A glutamate on one helix of the target, a DUF6922 domain-containing protein from unclassified Spirochaetota, lay where two loops of the starting nanobody met. It formed hydrogen bonds with a tyrosine from CDR1 and a histidine from CDR3. All structures and outcomes were computed from modelled interfaces, and none was measured.

Target sequence: MLYNFSMDSWINNLSPELFWDVLQSEINPEKHERWLVERVLQRGRWEDWLLVRANYGKNRLRNLSPQLKLDPKAENFLKIYCGT

Starting nanobody: QVQLVESGGGLVQAGGSLRLSCAASERTYRYPRMGWFRQAPGKEREFVAAISWSGDTTDYADSVKGRFTISRDNNKNTISLQMNSLKPEDTAVYYCAAIVVSSDSFDPSEFDHWGQGTQVTVSS

Computed backbone of the complex, before any changes:
Amino acid sequence: MLYNFSMDSWINNLSPELFWDVLQSEINPEKHERWLVERVLQRGRWEDWLLVRANYGKNRLRNLSPQLKLDPKAENFLKIYCGT
Amino acid sequence: QVQLVESGGGLVQAGGSLRLSCAASERTYRYPRMGWFRQAPGKEREFVAAISWSGDTTDYADSVKGRFTISRDNNKNTISLQMNSLKPEDTAVYYCAAIVVSSDSFDPSEFDHWGQGTQVTVSS
Repeated sequence: MLYNFSMDSWINNLSPELFWDVLQSEINPEKHERWLVERVLQRGRWEDWLLVRANYGKNRLRNLSPQLKLDPKAENFLKIYCGT
Repeated sequence: QVQLVESGGGLVQAGGSLRLSCAASERTYRYPRMGWFRQAPGKEREFVAAISWSGDTTDYADSVKGRFTISRDNNKNTISLQMNSLKPEDTAVYYCAAIVVSSDSFDPSEFDHWGQGTQVTVSS
């Protein structure tokens, strides 16, 4: 029998307003990382960004950055953060 | 967690018809897209059809256009696949799938929930 254990779901601490079109409980930070980072950078509050930053880290966010479809403000913010 | 349950598979002669149904276990879930994939022995899982949450947008693989019709009943949280003019090449296990976040891709890796599959066998 597989033990279904939720270890650390920092997703639950993100602003509920970000999830108007999906169930927040179904978001997987590994599988949905592009969507989630895009959503937080474009629609999130500062507190939401702090959670993304803390849980992904700079190196992972830098590596992800070329794959993201961001508006100009969010793109520039992420480039500055990543030092690119 | 949501479970997808397919029904309607079986054995049919070439030129015949089948109707597949897929029910989601949670009636309140809204998936931006649900659809059907199929996998024949020794082949990769391939896209068959998809429908948006609103029902306004449908997409089909070229091999099934004009023969298959996908539909959605949001009151029952189900999708259906009407399969007409069936060919032996349509023989496969058919899977219902749902996507959690919006995507323009029909790559199987973009879909999050999968049913167990239902066998469709089309005899000559």

Numbering ran sequentially along each chain, without an antibody scheme. The glutamate was target Glu26, and its partners were binder Tyr31 and His113. CDR3 also reached the helical target residues Lys31, His32, Arg34 and Trp35. Each variant carried replacements in the binder and was compared with the best design so far, from which it was made.

## Leucine at 112

The replacement p.Asp112Leu was predicted to weaken binding greatly. In CDR3, Asp112 had packed against target Lys31 and His32, forming a salt bridge with the first and a hydrogen bond with the second. Leucine's side chain could offer neither bond, and the model found no reliable pose.

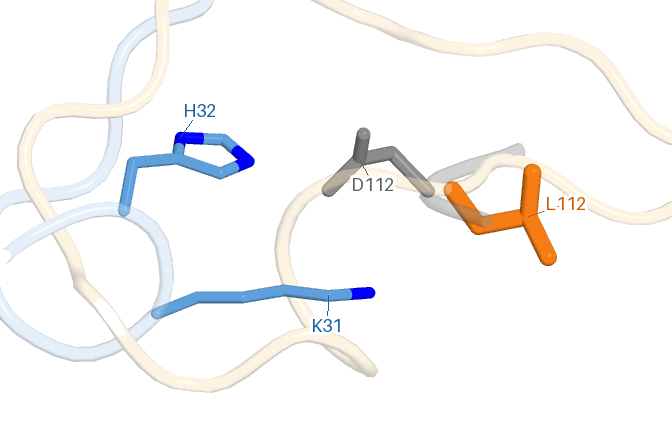
The replacement p.Asp112Leu is laid onto the earlier pose, with the old side chain gray, the new one orange, and target Lys31 and His32 blue. These views use one predicted model apiece and draw its polar contacts as dashes; the text counts only contacts that most of the models share.

## Positions 29, 111 and 113

Together, p.Tyr29Val, p.Phe111Tyr and p.His113Tyr were inferior by the score. Binder Tyr29 had rested against target Leu23 and Glu26, while the Phe111 backbone bonded to target Lys31 and His113 to target Glu26. The variant's placement was uncertain, and no single replacement could be blamed.

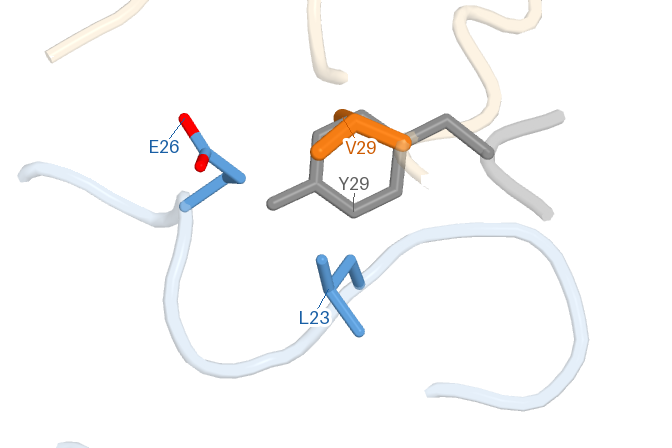
The replacement p.Tyr29Val beside target Leu23 and Glu26.

## Positions 31, 110 and 113

By the model, a variant with p.Tyr31Lys, p.Glu110Asp and p.His113Asn was less likely to bind. It altered both hydrogen-bond partners of target Glu26 and shortened the acid that had paired with target Arg34. Any of these could have mattered, as no dependable structure emerged.

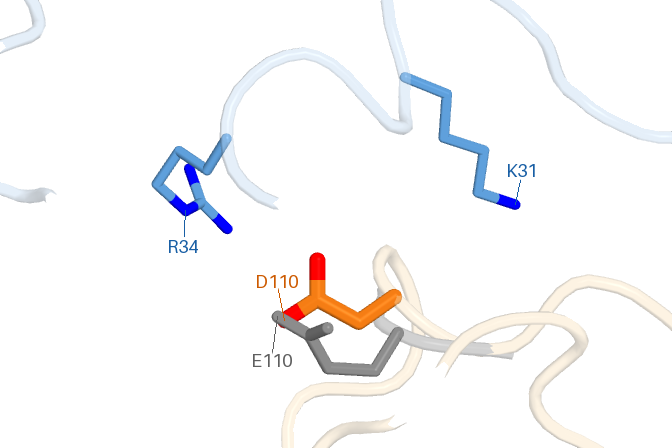
The replacement p.Glu110Asp with target Lys31 and Arg34.

## Positions 30, 102 and 112

Combining p.Arg30Tyr, p.Ser102Tyr and p.Asp112Glu sharply weakened predicted binding. Binder Arg30 and Ser102 had only grazed target Asp21 and Trp35, respectively. Glutamate kept the charge at 112 but may have been too long, or the tyrosines too bulky; the pose was unresolved.

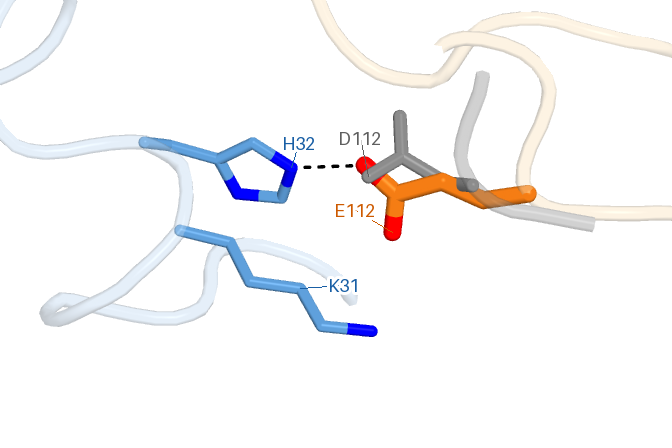
The replacement p.Asp112Glu near target Lys31 and His32.

## Alanine at 112

On its own, p.Asp112Ala was far inferior by the score. A methyl group replaced the side chain that had engaged target Lys31 and His32, and no convincing complex formed. This suggested that leucine's problem had been the missing carboxylate more than its shape.

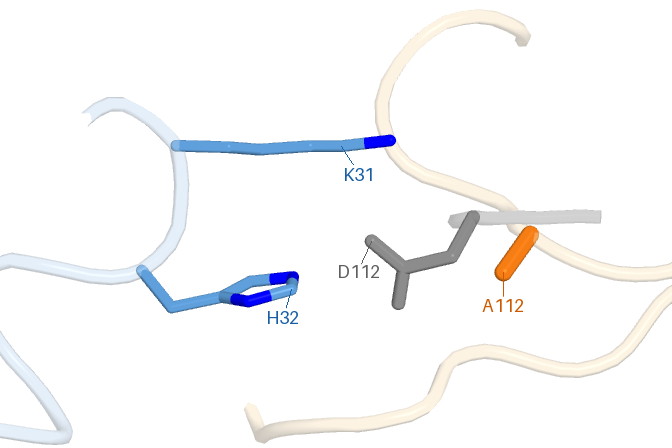
Target Lys31 and His32 alongside p.Asp112Ala.

## Alanine at 113

The p.His113Ala variant was much less likely to bind, by the model. It lacked the imidazole that had hydrogen-bonded to target Glu26 and could not be placed reliably. This single replacement pointed to that bond as a probable anchor for CDR3.

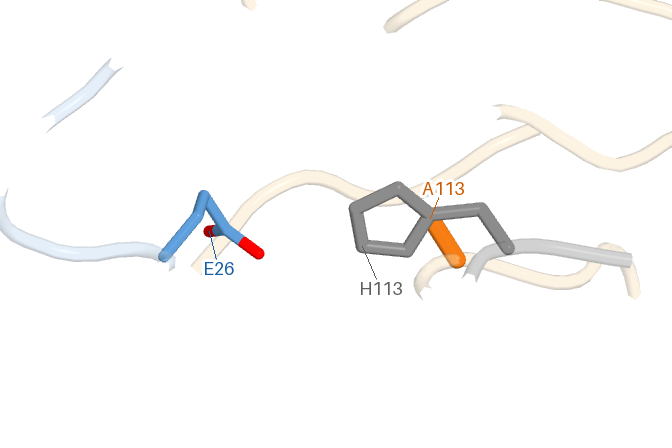
The replacement p.His113Ala beside target Glu26.

## Glutamines at 30 and 110

The pair p.Arg30Gln and p.Glu110Gln left predicted binding about the same, and the starting design was retained. Gln30 brushed target Asp21 as arginine had. Gln110 gave up the salt bridge to target Arg34 and only skimmed target Lys31. That bridge therefore seemed dispensable, unless Gln30 had offset its loss.

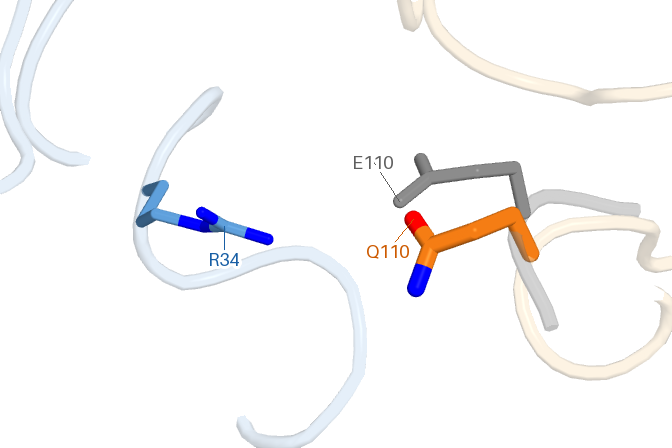
The replacement p.Glu110Gln with target Arg34.

## Positions 29 and 112

With p.Tyr29Phe and p.Asp112Lys, binding was predicted to weaken greatly. Position 29 lost only a hydroxyl, whereas 112 reversed its charge. Repulsion from target Lys31 was a plausible cause, although the model gave no trustworthy pose to confirm it.

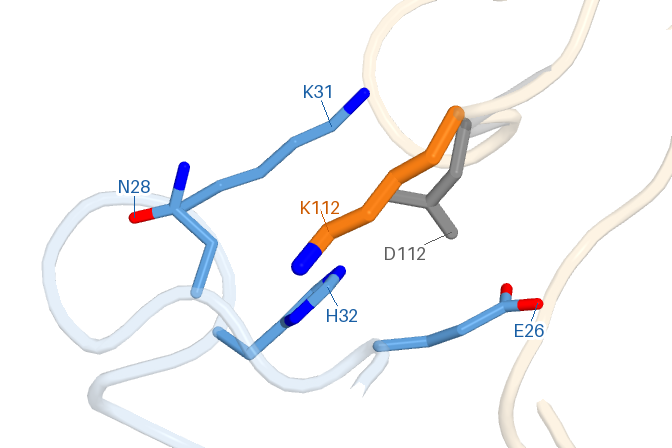
The replacement p.Asp112Lys, laid onto the earlier pose, among target Glu26, Asn28, Lys31 and His32.

## Leucine at 111

The single replacement p.Phe111Leu was inferior by the score. Binder Phe111 had bonded to target Lys31 through its backbone, which leucine shared, so the contacts did not explain the result. The ring may have supported the shape of CDR3, but the new arrangement was uncertain.

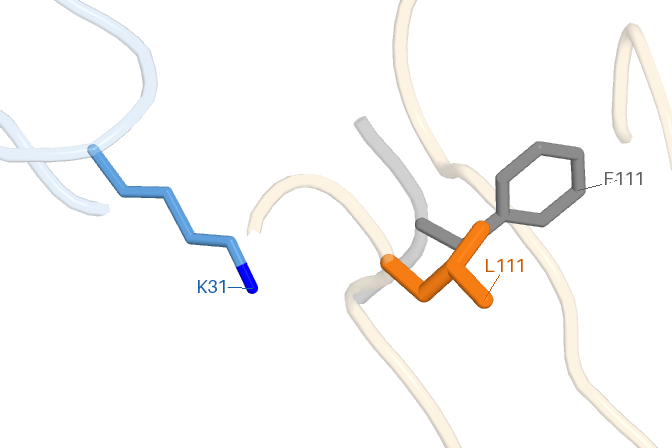
The replacement p.Phe111Leu near target Lys31.

## Glycine at 112

By the model, p.Asp112Gly made binding far less likely. Glycine left no side chain to meet target Lys31 and His32 and may also have loosened the loop. The complex had no well-defined pose.

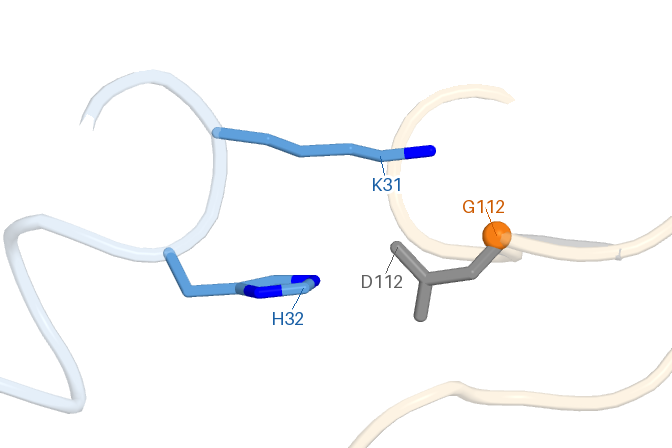
The replacement p.Asp112Gly, overlaid on the earlier pose, with target Lys31 and His32.

## Glycine at 110

The replacement p.Glu110Gly was predicted to weaken binding. It removed the acid facing target Arg34 and left the binder's placement in doubt. Since neutral glutamine had been tolerated in a paired replacement, lost side-chain bulk or added flexibility seemed a better explanation than charge alone.

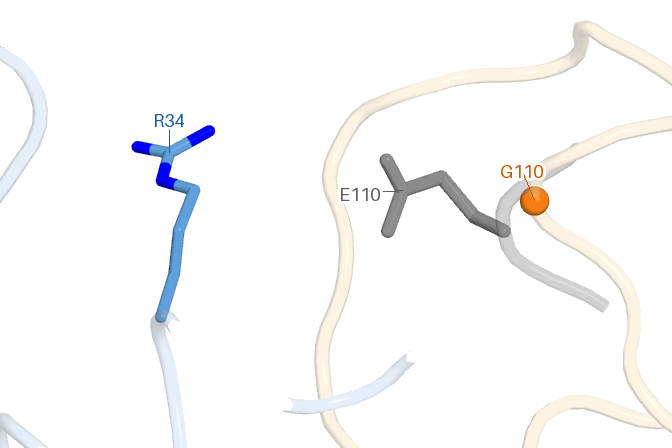
Target Arg34 beside p.Glu110Gly.

## Phenylalanine at 112

The p.Asp112Phe variant was far inferior by the score. An aromatic ring could in principle pack against target Lys31 and His32, yet no reliable complex appeared. Added surface apparently could not substitute for aspartate's polar bonds.

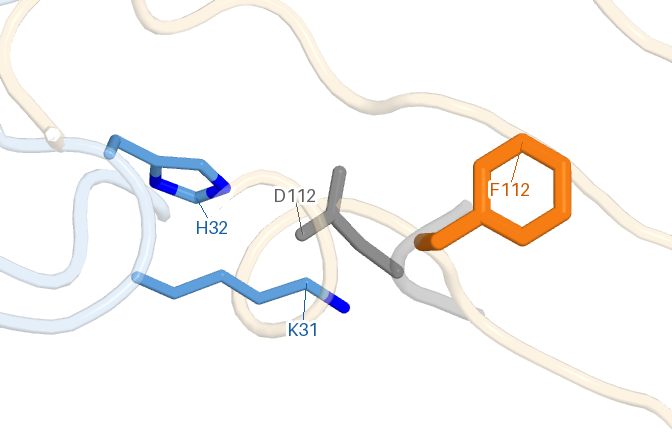
The replacement p.Asp112Phe, superposed on the earlier pose, near target Lys31 and His32.

## Positions 100 and 113

Introducing p.Val100Thr with p.His113Asn made binding much less likely, by the model. In CDR3, Val100 had packed against target Glu26 and His32. Threonine put a hydroxyl in place of a methyl, while asparagine may have been too short to reach target Glu26. The pose was uncertain, and the two effects could not be separated.

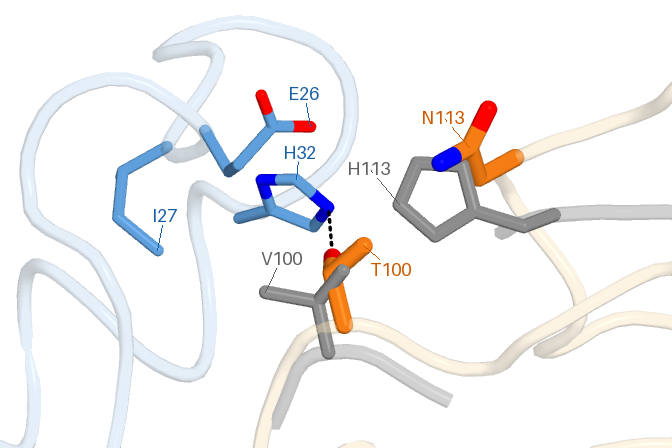
The replacements p.Val100Thr and p.His113Asn with target Glu26, Ile27 and His32.

## Tyrosine at 100

Alone, p.Val100Tyr greatly weakened predicted binding. The space that valine had occupied against target Glu26 and His32 was probably too small for a phenol ring, though the model could not position this variant with confidence.

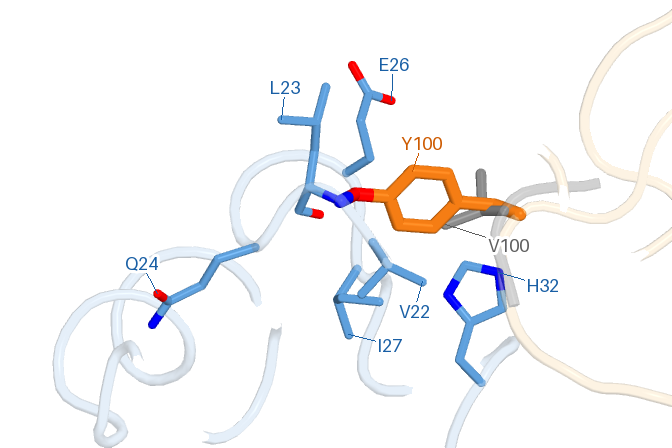
The replacement p.Val100Tyr among target residues including Leu23, Glu26, Ile27 and His32.

## Positions 30 and 102

The pair p.Arg30Lys and p.Ser102Glu was predicted to strengthen binding, and this variant became the best design so far. Where arginine had grazed target Asp21, Lys30 packed against target Val22 and Leu23, and binder Tyr31 also gained contact with Leu23. Glu102, like serine, scarcely met target Trp35. Closer CDR1 packing on the target loop was the likeliest explanation, although neither replacement was tested alone.

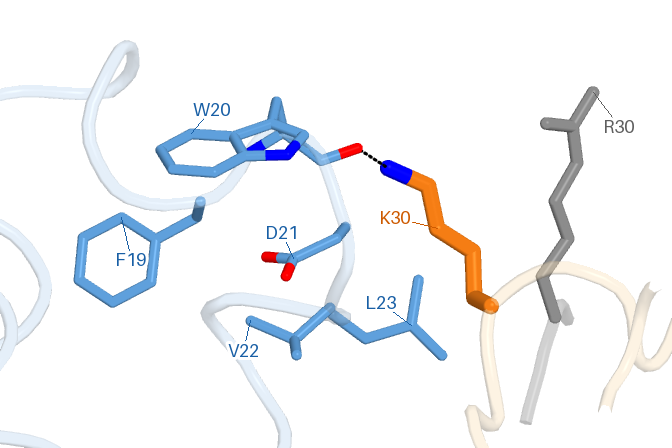
The replacement p.Arg30Lys beside target Phe19, Trp20, Asp21, Val22 and Leu23.

## Positions 104, 111 and 112

A variant adding p.Asp104Met, p.Phe111Tyr and p.Asp112Arg was far inferior by the score. It removed two CDR3 acids that had formed salt bridges, Asp104 with target Lys69 and Asp112 with target Lys31, and yielded no credible pose. Earlier results made position 112 a strong suspect without clearing the other two.

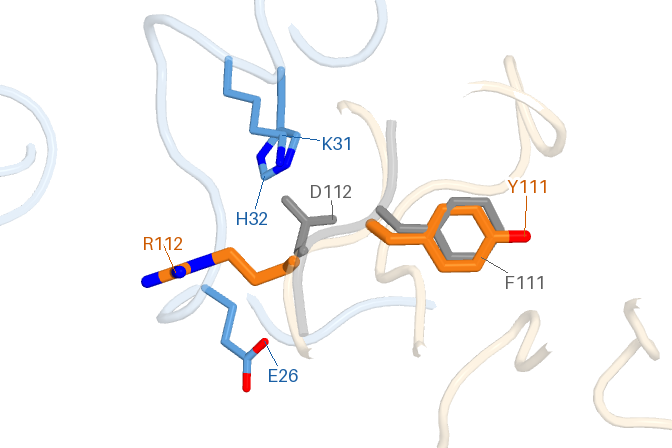
The replacements p.Asp112Arg and p.Phe111Tyr, laid onto the earlier pose, with target Glu26, Lys31 and His32.

## Arginine at 53

With p.Trp53Arg, the nanobody was more likely to bind, by the model, and the replacement was carried forward alongside Lys30 and Glu102. In CDR2, tryptophan had made no consistent contact. Arginine hydrogen-bonded to the backbone of target Asp21, and its long reach and positive charge presumably suited this acidic part of the loop. The gain came even though binder Lys30 lost its packing against target Val22.

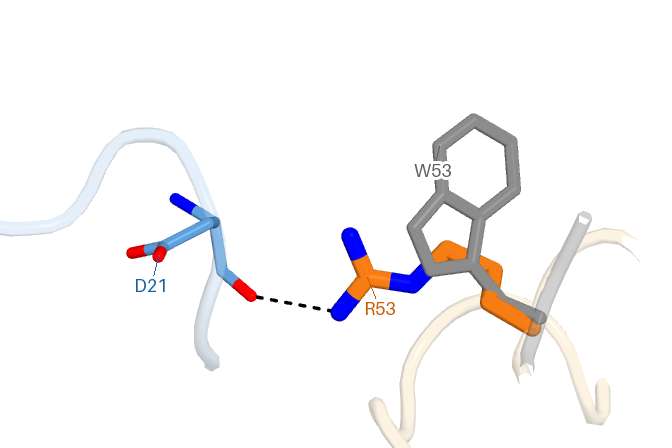
The replacement p.Trp53Arg beside target Asp21.

## Positions 29, 99 and 109

Together, p.Tyr29Asp, p.Ile99Ala and p.Ser109Glu were superior by the score, and all three were kept. By this stage Tyr29, like Ile99, had no stable target contact, and neither successor made one. Ser109 had formed a backbone hydrogen bond to target Lys31, which Glu109 merely brushed. Elsewhere, binder Lys30 gained a hydrogen bond to the backbone of target Trp20, and binder Arg53 packed against target Asp21. The benefit thus appeared indirect and could not be assigned to one replacement.

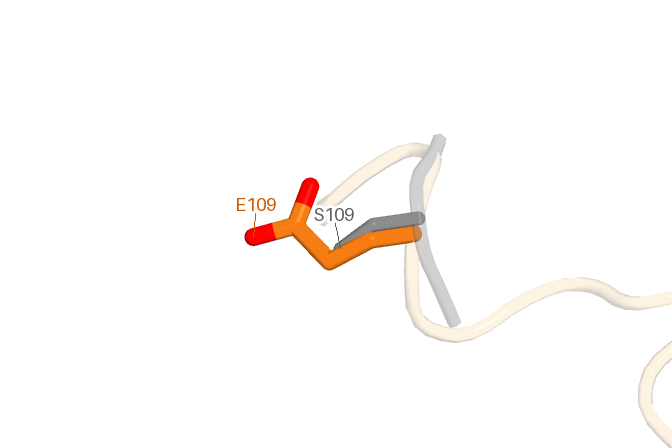
The replacement p.Ser109Glu, with no target residue close enough to be drawn.

## Positions 31, 102 and 111

The combination of p.Tyr31Phe, p.Glu102Ser and p.Phe111Tyr was predicted to weaken binding greatly and was discarded. Phe31 still lay against target Leu23 but lost both the packing and the hydrogen bond with target Glu26. Ser102 removed an acid near target Asp21 and grazed target Trp35, while Tyr111 kept the backbone bond to target Lys31. Binder Val100 gained contact with target Ile27, but binder Asp104 lost its salt bridge to target Lys69. The losses at Glu26 and Lys69 plausibly outweighed the gains.

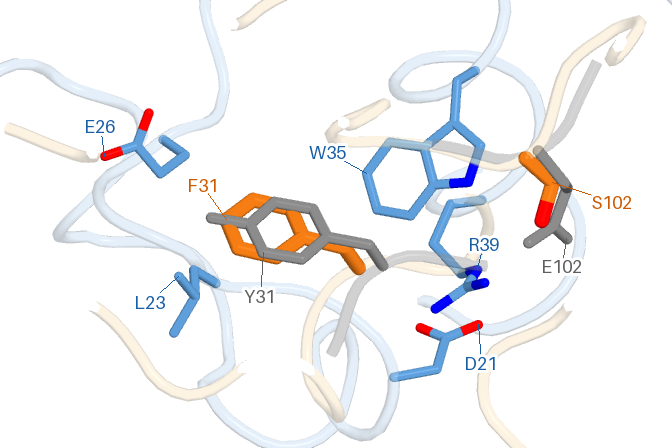
The replacements p.Tyr31Phe and p.Glu102Ser with target Asp21, Leu23, Glu26, Trp35 and Arg39.

## What the predictions favored

The best design overall carried p.Tyr29Asp, p.Arg30Lys, p.Trp53Arg, p.Ile99Ala, p.Ser102Glu and p.Ser109Glu. It was far superior to the start by the score, and its interface was predicted with moderate confidence.

Final nanobody: QVQLVESGGGLVQAGGSLRLSCAASERTDKYPRMGWFRQAPGKEREFVAAISRSGDTTDYADSVKGRFTISRDNNKNTISLQMNSLKPEDTAVYYCAAAVVESDSFDPEEFDHWGQGTQVTVSS

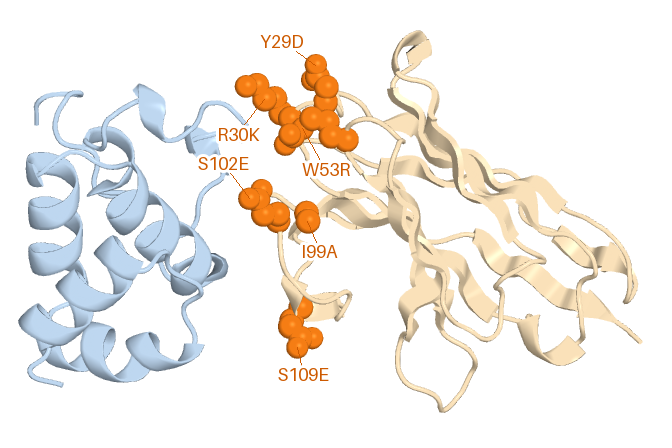
The final complex, with the target pale blue, the binder pale orange, and side chains that differ from the start as orange spheres.

The predictions favored a preserved core: aspartate at binder position 112 for target Lys31 and His32, hydrogen-bonding Tyr31 and His113 for target Glu26, and compact valines at 100 and 101 around target His32, though 101 was never varied. They also preferred phenylalanine at 111. Acids at 104 and 110 paired with target Lys69 and Arg34, although glutamine appeared acceptable at 110.

Predicted gains accompanied new contacts with the target loop from Trp20 to Leu23, where the long, basic side chains of binder Lys30 and Arg53 supplied packing and hydrogen bonds to the backbone. Binder Glu26 and Glu102 remained near like charges, target Glu26 and Asp21 respectively, at a cost that was never isolated. The predictions argued against replacing binder Asp112, truncating His113, placing a large ring at 100 or glycine at 110, and, less certainly, removing the hydroxyl of Tyr31.